Client: Which surface of this phage tail tip lysozyme from Novosphingobium does my 68-residue minibinder cover?

Target: MPNFIRLAPAIMGDLIIAFELTPVQAAAIVGNLGTESANFTAYHERGQAENKGGYGWAQWTGPRRKTFFAWADAHHLQRDSEAASLGYLEHELNTSYRRSITTLKKQSDLNKATHAFMISFEGPGIPNEADRQNHARIALAEYNRLHPVGSH

Starting binder: QPPFDFEKAFRDRNRTFGSLEEFFDFLLRNYYAEAGSDTEALIEALKGFTQEEARAILREVRRRAAAQ

Backbone model:
Amino acid sequence: MPNFIRLAPAIMGDLIIAFELTPVQAAAIVGNLGTESANFTAYHERGQAENKGGYGWAQWTGPRRKTFFAWADAHHLQRDSEAASLGYLEHELNTSYRRSITTLKKQSDLNKATHAFMISFEGPGIPNEADRQNHARIALAEYNRLHPVGSH
Amino acid sequence: QPPFDFEKAFRDRNRTFGSLEEFFDFLLRNYYAEAGSDTEALIEALKGFTQEEARAILREVRRRAAAQ
Repeated sequence: MPNFIRLAPAIMGDLIIAFELTPVQAAAIVGNLGTESANFTAYHERGQAENKGGYGWAQWTGPRRKTFFAWADAHHLQRDSEAASLGYLEHELNTSYRRSITTLKKQSDLNKATHAFMISFEGPGIPNEADRQNHARIALAEYNRLHPVGSH
Repeated sequence: QPPFDFEKAFRDRNRTFGSLEEFFDFLLRNYYAEAGSDTEALIEALKGFTQEEARAILREVRRRAAAQ
């Protein structure tokens, strides 16, 4: 968890600004990514051939992976970089997955927000939803620790 | 997809910084602050920009950070 805890607040801040999310809603996204990316440590899905498997923090596969690679190349970003993964995530959420954001923005409960994003954006074959919700809880707690109400 | 025109966005919206480079230097410092992101400083710096502009600017901040 140390790598996830270190990176989650900055990624949440980015998403809050980019989409005018609440911290709960941003934590729901980051919780899903933490599960998909093994705490932001993995880009290529482990045990897969070079041209197969998920890639990036959202574990993009098939046609989405191909589009992700083309997008990263067009933006002069390494495929295995934070900038590529977070940038392409925001690109999809502003284009073909815009509905994932509008659905997420209806949520005020962390577990329901995490579920809504998992269903609308990730669509995993093996949900592992409890792990996503645990990651979201940890991300939100760390964000709030760094941004307390009435802090100096 | 055409490249985002940061100079135009900065020229149109900026009220605080002396240059585009000073603006990005400020954003970089506050995006990767030692104690985590300073989201409030980033929000204030991006206040006058549209959401599309803010997303493009944050994408460029991440790109510059990766090049370091």

Consultant: Mainly the target helix bearing A10, G13, D14 and I17, along with nearby E90, N94 and H147. All structures and changes in binding here are computed, and none is confirmed by measurement.

Client: Take residues as the binder's unless we say target, and call the best so far the parent sequence. Which binds more strongly, the start or L46I/R55P/L58I?

Consultant: L46 touches target I17, L58 touches target D14 and I17, and R55 hydrogen-bonds to target A18 and N94. The start is predicted to bind more strongly. The variant has no reliable pose; proline may disrupt helix 4, though its effect isn't isolated.

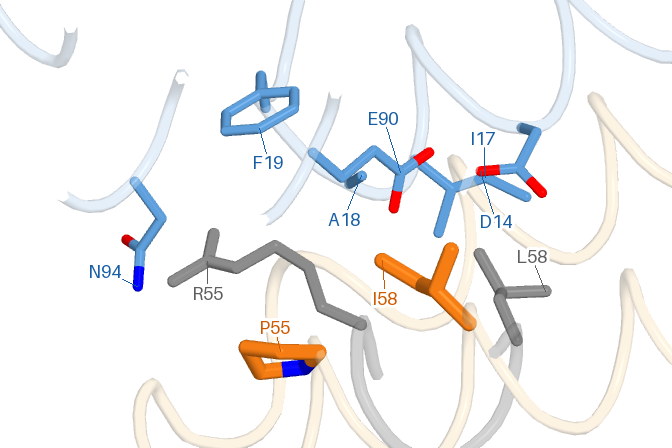
R55P/L58I overlaid on the earlier pose near target I17 and N94, with old side chains gray, new ones orange and target residues blue. These views use one predicted model apiece and draw its polar contacts as dashes; some don't hold up in repeat predictions, and the text doesn't count them.

Client: Would switching to E40Y improve our hit?

Consultant: E40, in helix 3, has no lasting target contact. No, it's a predicted setback, with no dependable pose to explain it.

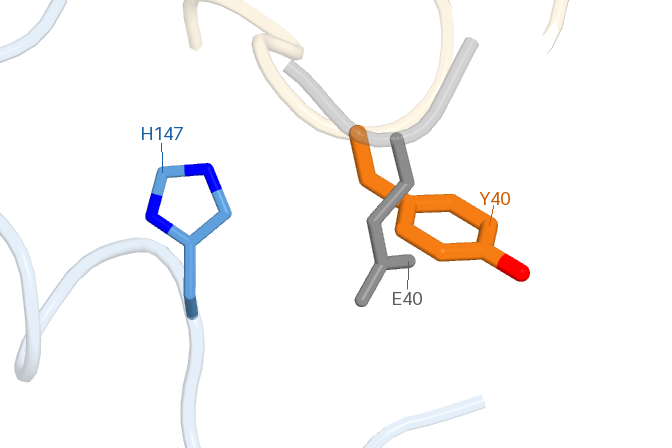
E40Y beside target H147.

Client: Would A54K hurt the grip?

Consultant: A54, in helix 4, grazes target I17. No, predicted binding improves greatly, making this the parent sequence. Lysine rests against target I17, probably using its long hydrocarbon stem to cover surface alanine hardly reaches.

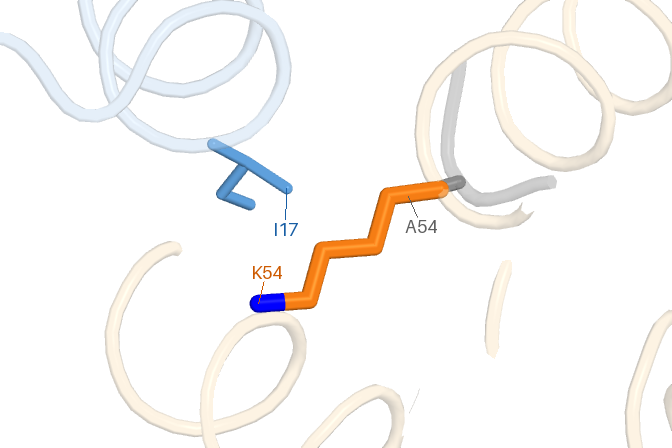
A54K beside target I17.

Client: How well does this parent sequence bind after E40Y?

Consultant: Here E40 touches target H147. Far less well than before, the prediction says. Tyrosine's placement is uncertain, so the cause is too.

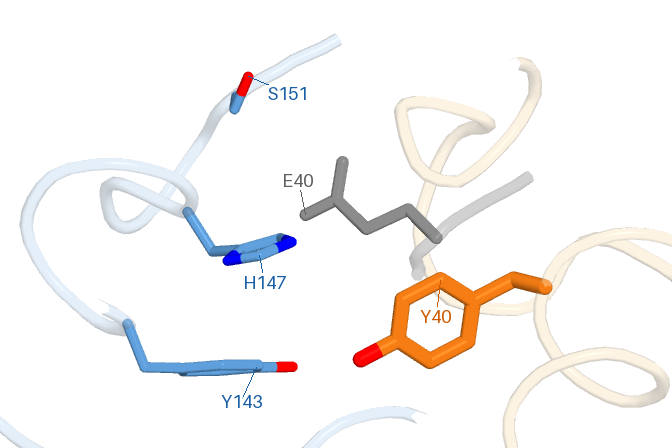
E40Y overlaid on the earlier pose near target Y143, H147 and S151.

Client: Rank R62I against the parent sequence.

Consultant: R62, in helix 4, forms salt bridges with target D14 and E90. The parent sequence is predicted to be far stronger. The binder shifts, with isoleucine meeting target A10, I11 and E82, probably because the charged anchor is gone.

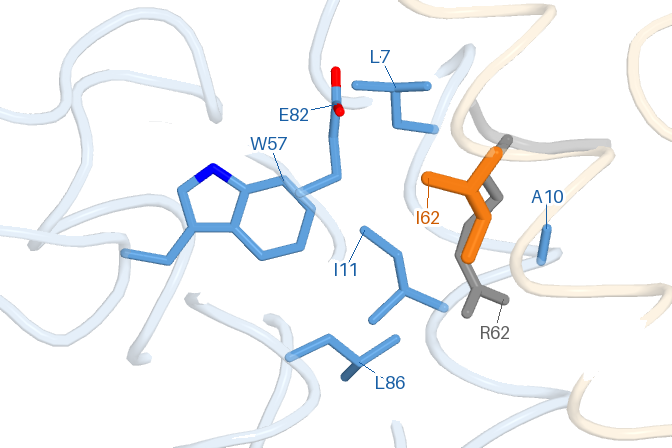
R62I near target A10, I11 and E82, with the old binder overlaid on the new pose.

Client: Would S37F improve our hit?

Consultant: S37, in a loop, brushes target L146 and H147. Yes, it's a predicted improvement, and it carries forward. Phenylalanine covers target A10, G13, D14 and I17, with a backbone hydrogen bond to target H147. Its ring plausibly fills the space above the small alanine and glycine.

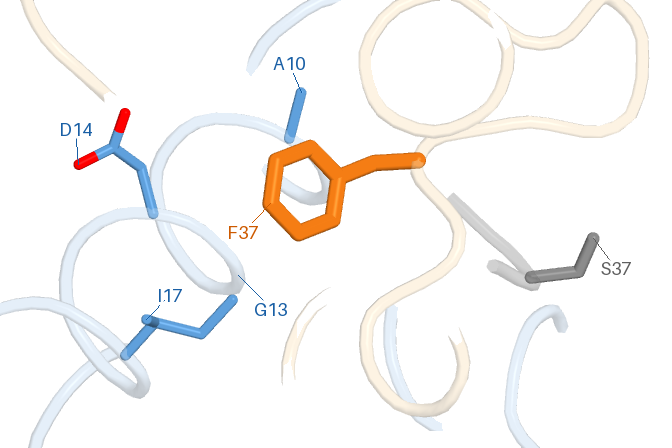
S37F near target A10, G13, D14 and I17, with the old binder overlaid on the new pose.

Client: Would F37L/T39V/R62Q hurt the grip?

Consultant: F37 covers that patch, T39 hydrogen-bonds to target Y143 and H147, and R62 pairs with both target acids. Yes, modelled binding weakens sharply. Leucine covers less, valine loses the hydrogen bonds, and glutamine only touches target A83. Any of these could contribute.

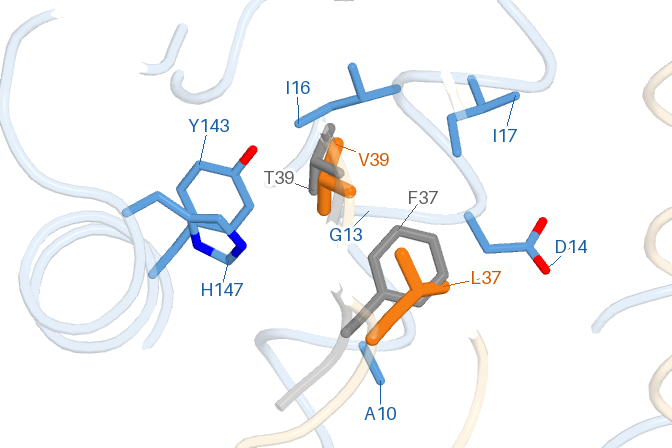
F37L/T39V near target G13, Y143 and H147.

Client: After I43K, how well does it bind?

Consultant: I43, in helix 3, lies against target I17. Predicted binding is about the same, so the parent sequence stays. Lysine keeps the contact, its stem apparently substituting for isoleucine.

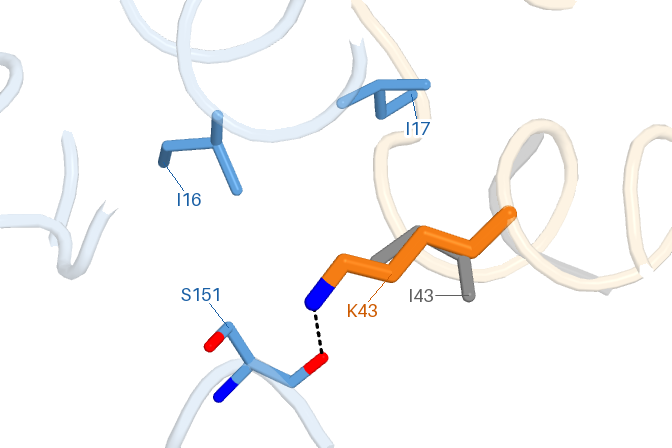
I43K near target I16 and I17.

Client: Which is stronger, Y31K/T39Y/R55V or the parent sequence?

Consultant: The old residues all make hydrogen bonds: Y31 to target D14, T39 to target Y143 and H147, and R55 to target A18 and N94. Predictions favor the parent sequence by far. K31 gains a salt bridge to target D14, but Y39 merely touches target I16 and I17, and V55 target E90. The lost hydrogen bonds probably outweigh the gain.

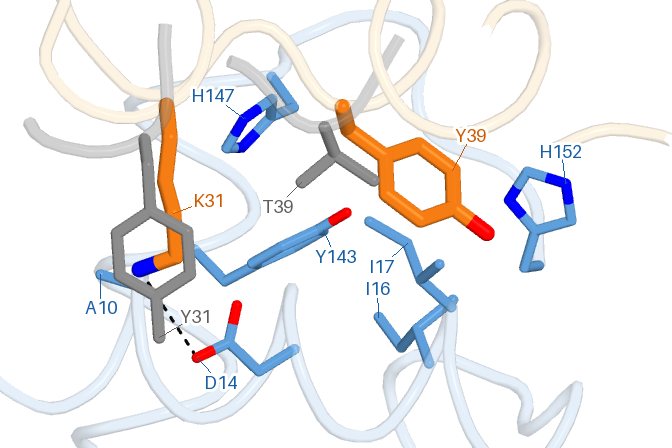
Y31K/T39Y near target D14, I16 and I17.

Client: Would D38H be an improvement?

Consultant: D38 sits in a loop without a persistent target contact. No, it's predicted to be a lateral change and isn't kept. Histidine finds no partner either, which may be why.

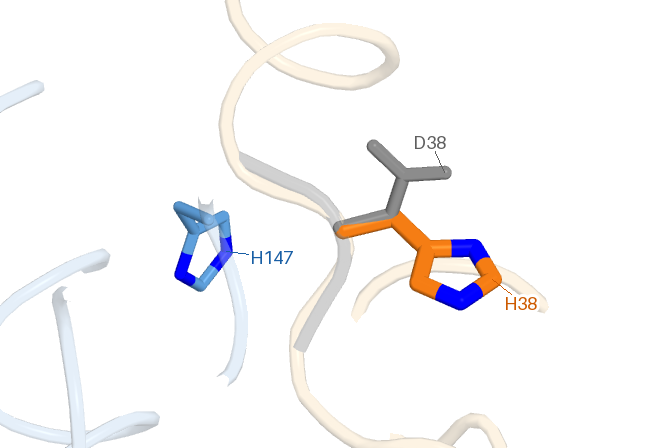
D38H near target H147.

Client: Would A33G/E40Y/I43K hurt the grip?

Consultant: Loop residue A33 and E40 lack stable contacts here, while I43 touches target I17. No, binding is expected to improve, and this becomes the parent sequence. Y40 lies against target H147 and H152, K43 retains target I17, G33 stays unengaged, and T39 adds contact with target H147. Since E40Y alone fares worse in earlier backgrounds, its value seems to depend on its neighbors, and no single mutation earns the credit.

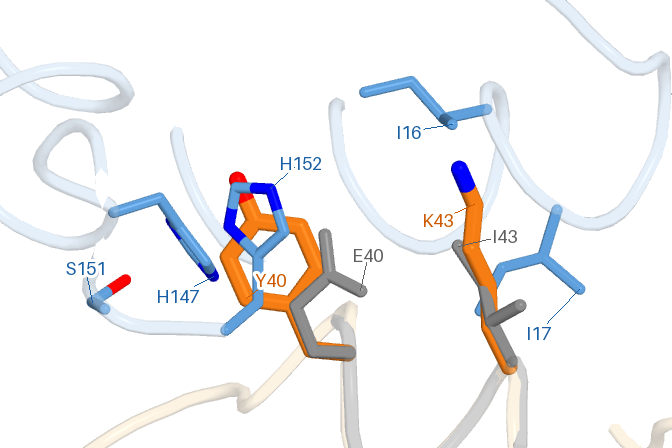
E40Y/I43K near target I17, H147 and H152.

Client: How well does it bind after Q51E?

Consultant: Q51, in helix 4, hydrogen-bonds to the backbone of target I17 and A18 and touches target E20. Much less well, by prediction. Glutamate cannot donate those bonds and puts negative charge beside target E20. That likely outweighs K54's new salt bridge to the same residue.

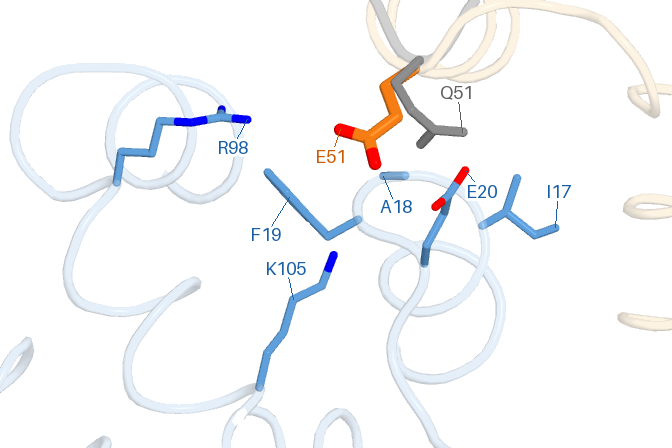
Q51E near target I17, A18 and E20.

Client: Rank F37Y/Y40F/K43H against the parent sequence.

Consultant: F37 covers the patch around target G13, Y40 meets target H147 and H152, and K43 meets target I17. The parent sequence is computed to be far stronger. Y37 reaches target P9 and the D14 backbone but leaves I17, F40 keeps only target H152, and H43 skims target I17. Poorer coverage of that isoleucine may be responsible.

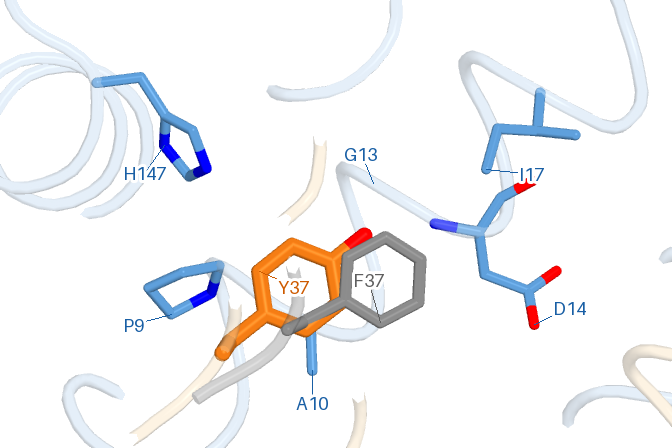
F37Y near target P9, G13 and D14.

Client: Would swapping to F37H/T39I/L42R improve our hit?

Consultant: All three old residues touch target I17, L42 only lightly, and T39 also bonds to target Y143 and H147. No, it's a large predicted setback. No trustworthy pose emerges, though histidine and arginine may suit this nonpolar patch poorly.

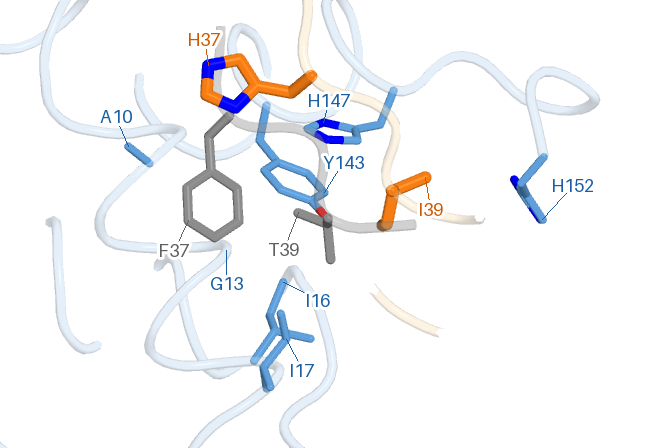
F37H/T39I overlaid on the earlier pose near target G13, I17 and Y143.

Client: Would F37M/Y40W/Q51H hurt the grip?

Consultant: F37 lies over target G13, Y40 against target H147 and H152, and Q51 bonds to the target backbone. Yes, predicted binding drops steeply. With no reliable pose, the loss of glutamine's bonds is only one candidate cause.

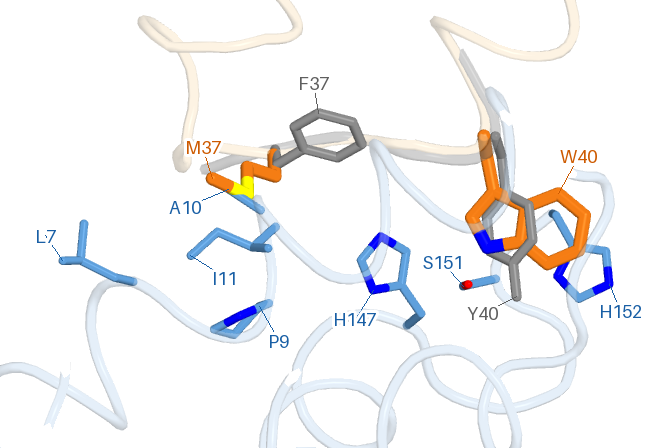
F37M/Y40W overlaid on the earlier pose near target A10, H147 and H152.

Client: After D38L/L58I/R62K, how well does it bind?

Consultant: D38 grazes target H147, L58 touches target I17, and R62 bridges target D14 and E90. It is expected to bind far less well. The pose is unresolved. Lysine keeps the charge but may not span both acids as arginine does, and the other mutations could matter too.

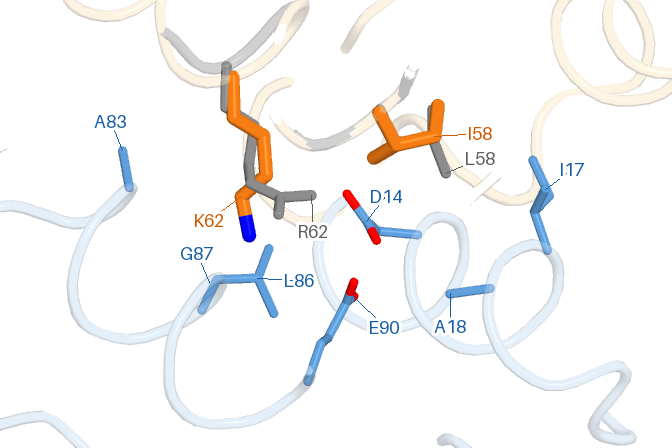
L58I/R62K overlaid on the earlier pose near target D14, I17 and E90.

Client: Which is stronger, Y40N/K54W/R59Y or the parent sequence?

Consultant: Y40 touches target H147 and H152, K54 target I17, and R59 target W71. The parent sequence has a wide predicted lead. W54 retains target I17 and Y59 adds target H75 and L77, but N40 scarcely reaches target H152. Losing that ring or two positive charges may cost more than the added contacts return.

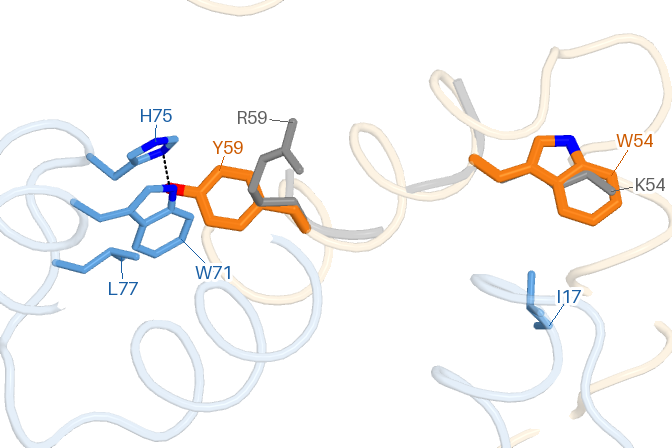
K54W/R59Y near target I17, W71, H75 and L77.

Client: Would F37L/T39V/Y40Q improve our hit?

Consultant: F37 covers target A10, G13, D14 and I17, T39 bonds to target Y143 and H147, and Y40 meets target H147 and H152. No, it's a lateral change by prediction, so the parent sequence stays. L37 leaves target I17 and Q40 disengages, but V39 nestles among target G13, I17, Y143 and H147, perhaps compensating. This points to R62Q as the main liability in F37L/T39V/R62Q, although the backgrounds differ.

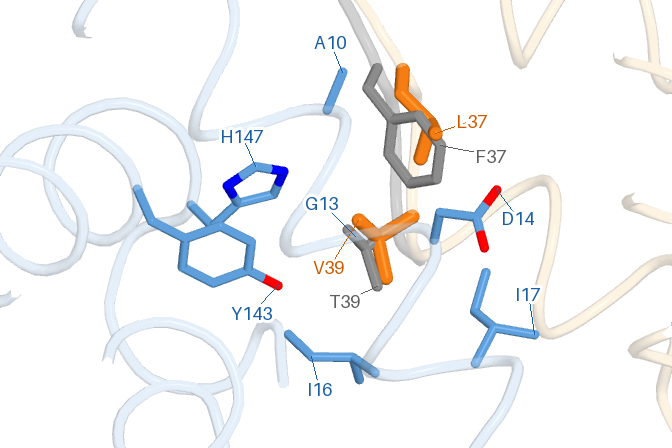
F37L/T39V near target G13, I17, Y143 and H147.

Client: Which design is best overall?

Consultant: The one carrying A33G/S37F/E40Y/I43K/A54K. It is predicted to bind far better than the start, with a confidently modelled interface.

Final binder: QPPFDFEKAFRDRNRTFGSLEEFFDFLLRNYYGEAGFDTYALKEALKGFTQEEKRAILREVRRRAAAQ

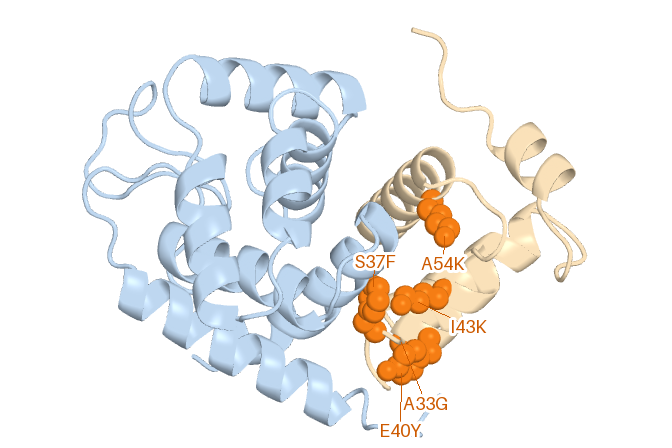
The final complex, with the target pale blue, the binder pale orange and side chains that differ from the start as orange spheres.

Client: What does this target want from a binder?

Consultant: The predictions favor hydrocarbon around target I17, supplied by L58 and the stems of K43 and K54, and a nonpolar side chain at 37, preferably phenylalanine, over target A10 and G13. Around that core they favor polar anchors: arginine at 62 for target D14 and E90, hydrogen-bond donors Q51 and R55 for the target backbone, and Y31 for target D14. The case for Y31, R55 and L58 rests on contacts and combined mutations only.

Position 39 suits a small residue, threonine or in one combination valine, while tyrosine at 40 is favored only in context. The predictions argue against removing arginine from 62 or placing an acid at 51 beside target E20 and, less certainly, against proline in helix 4 or polar rings at 37.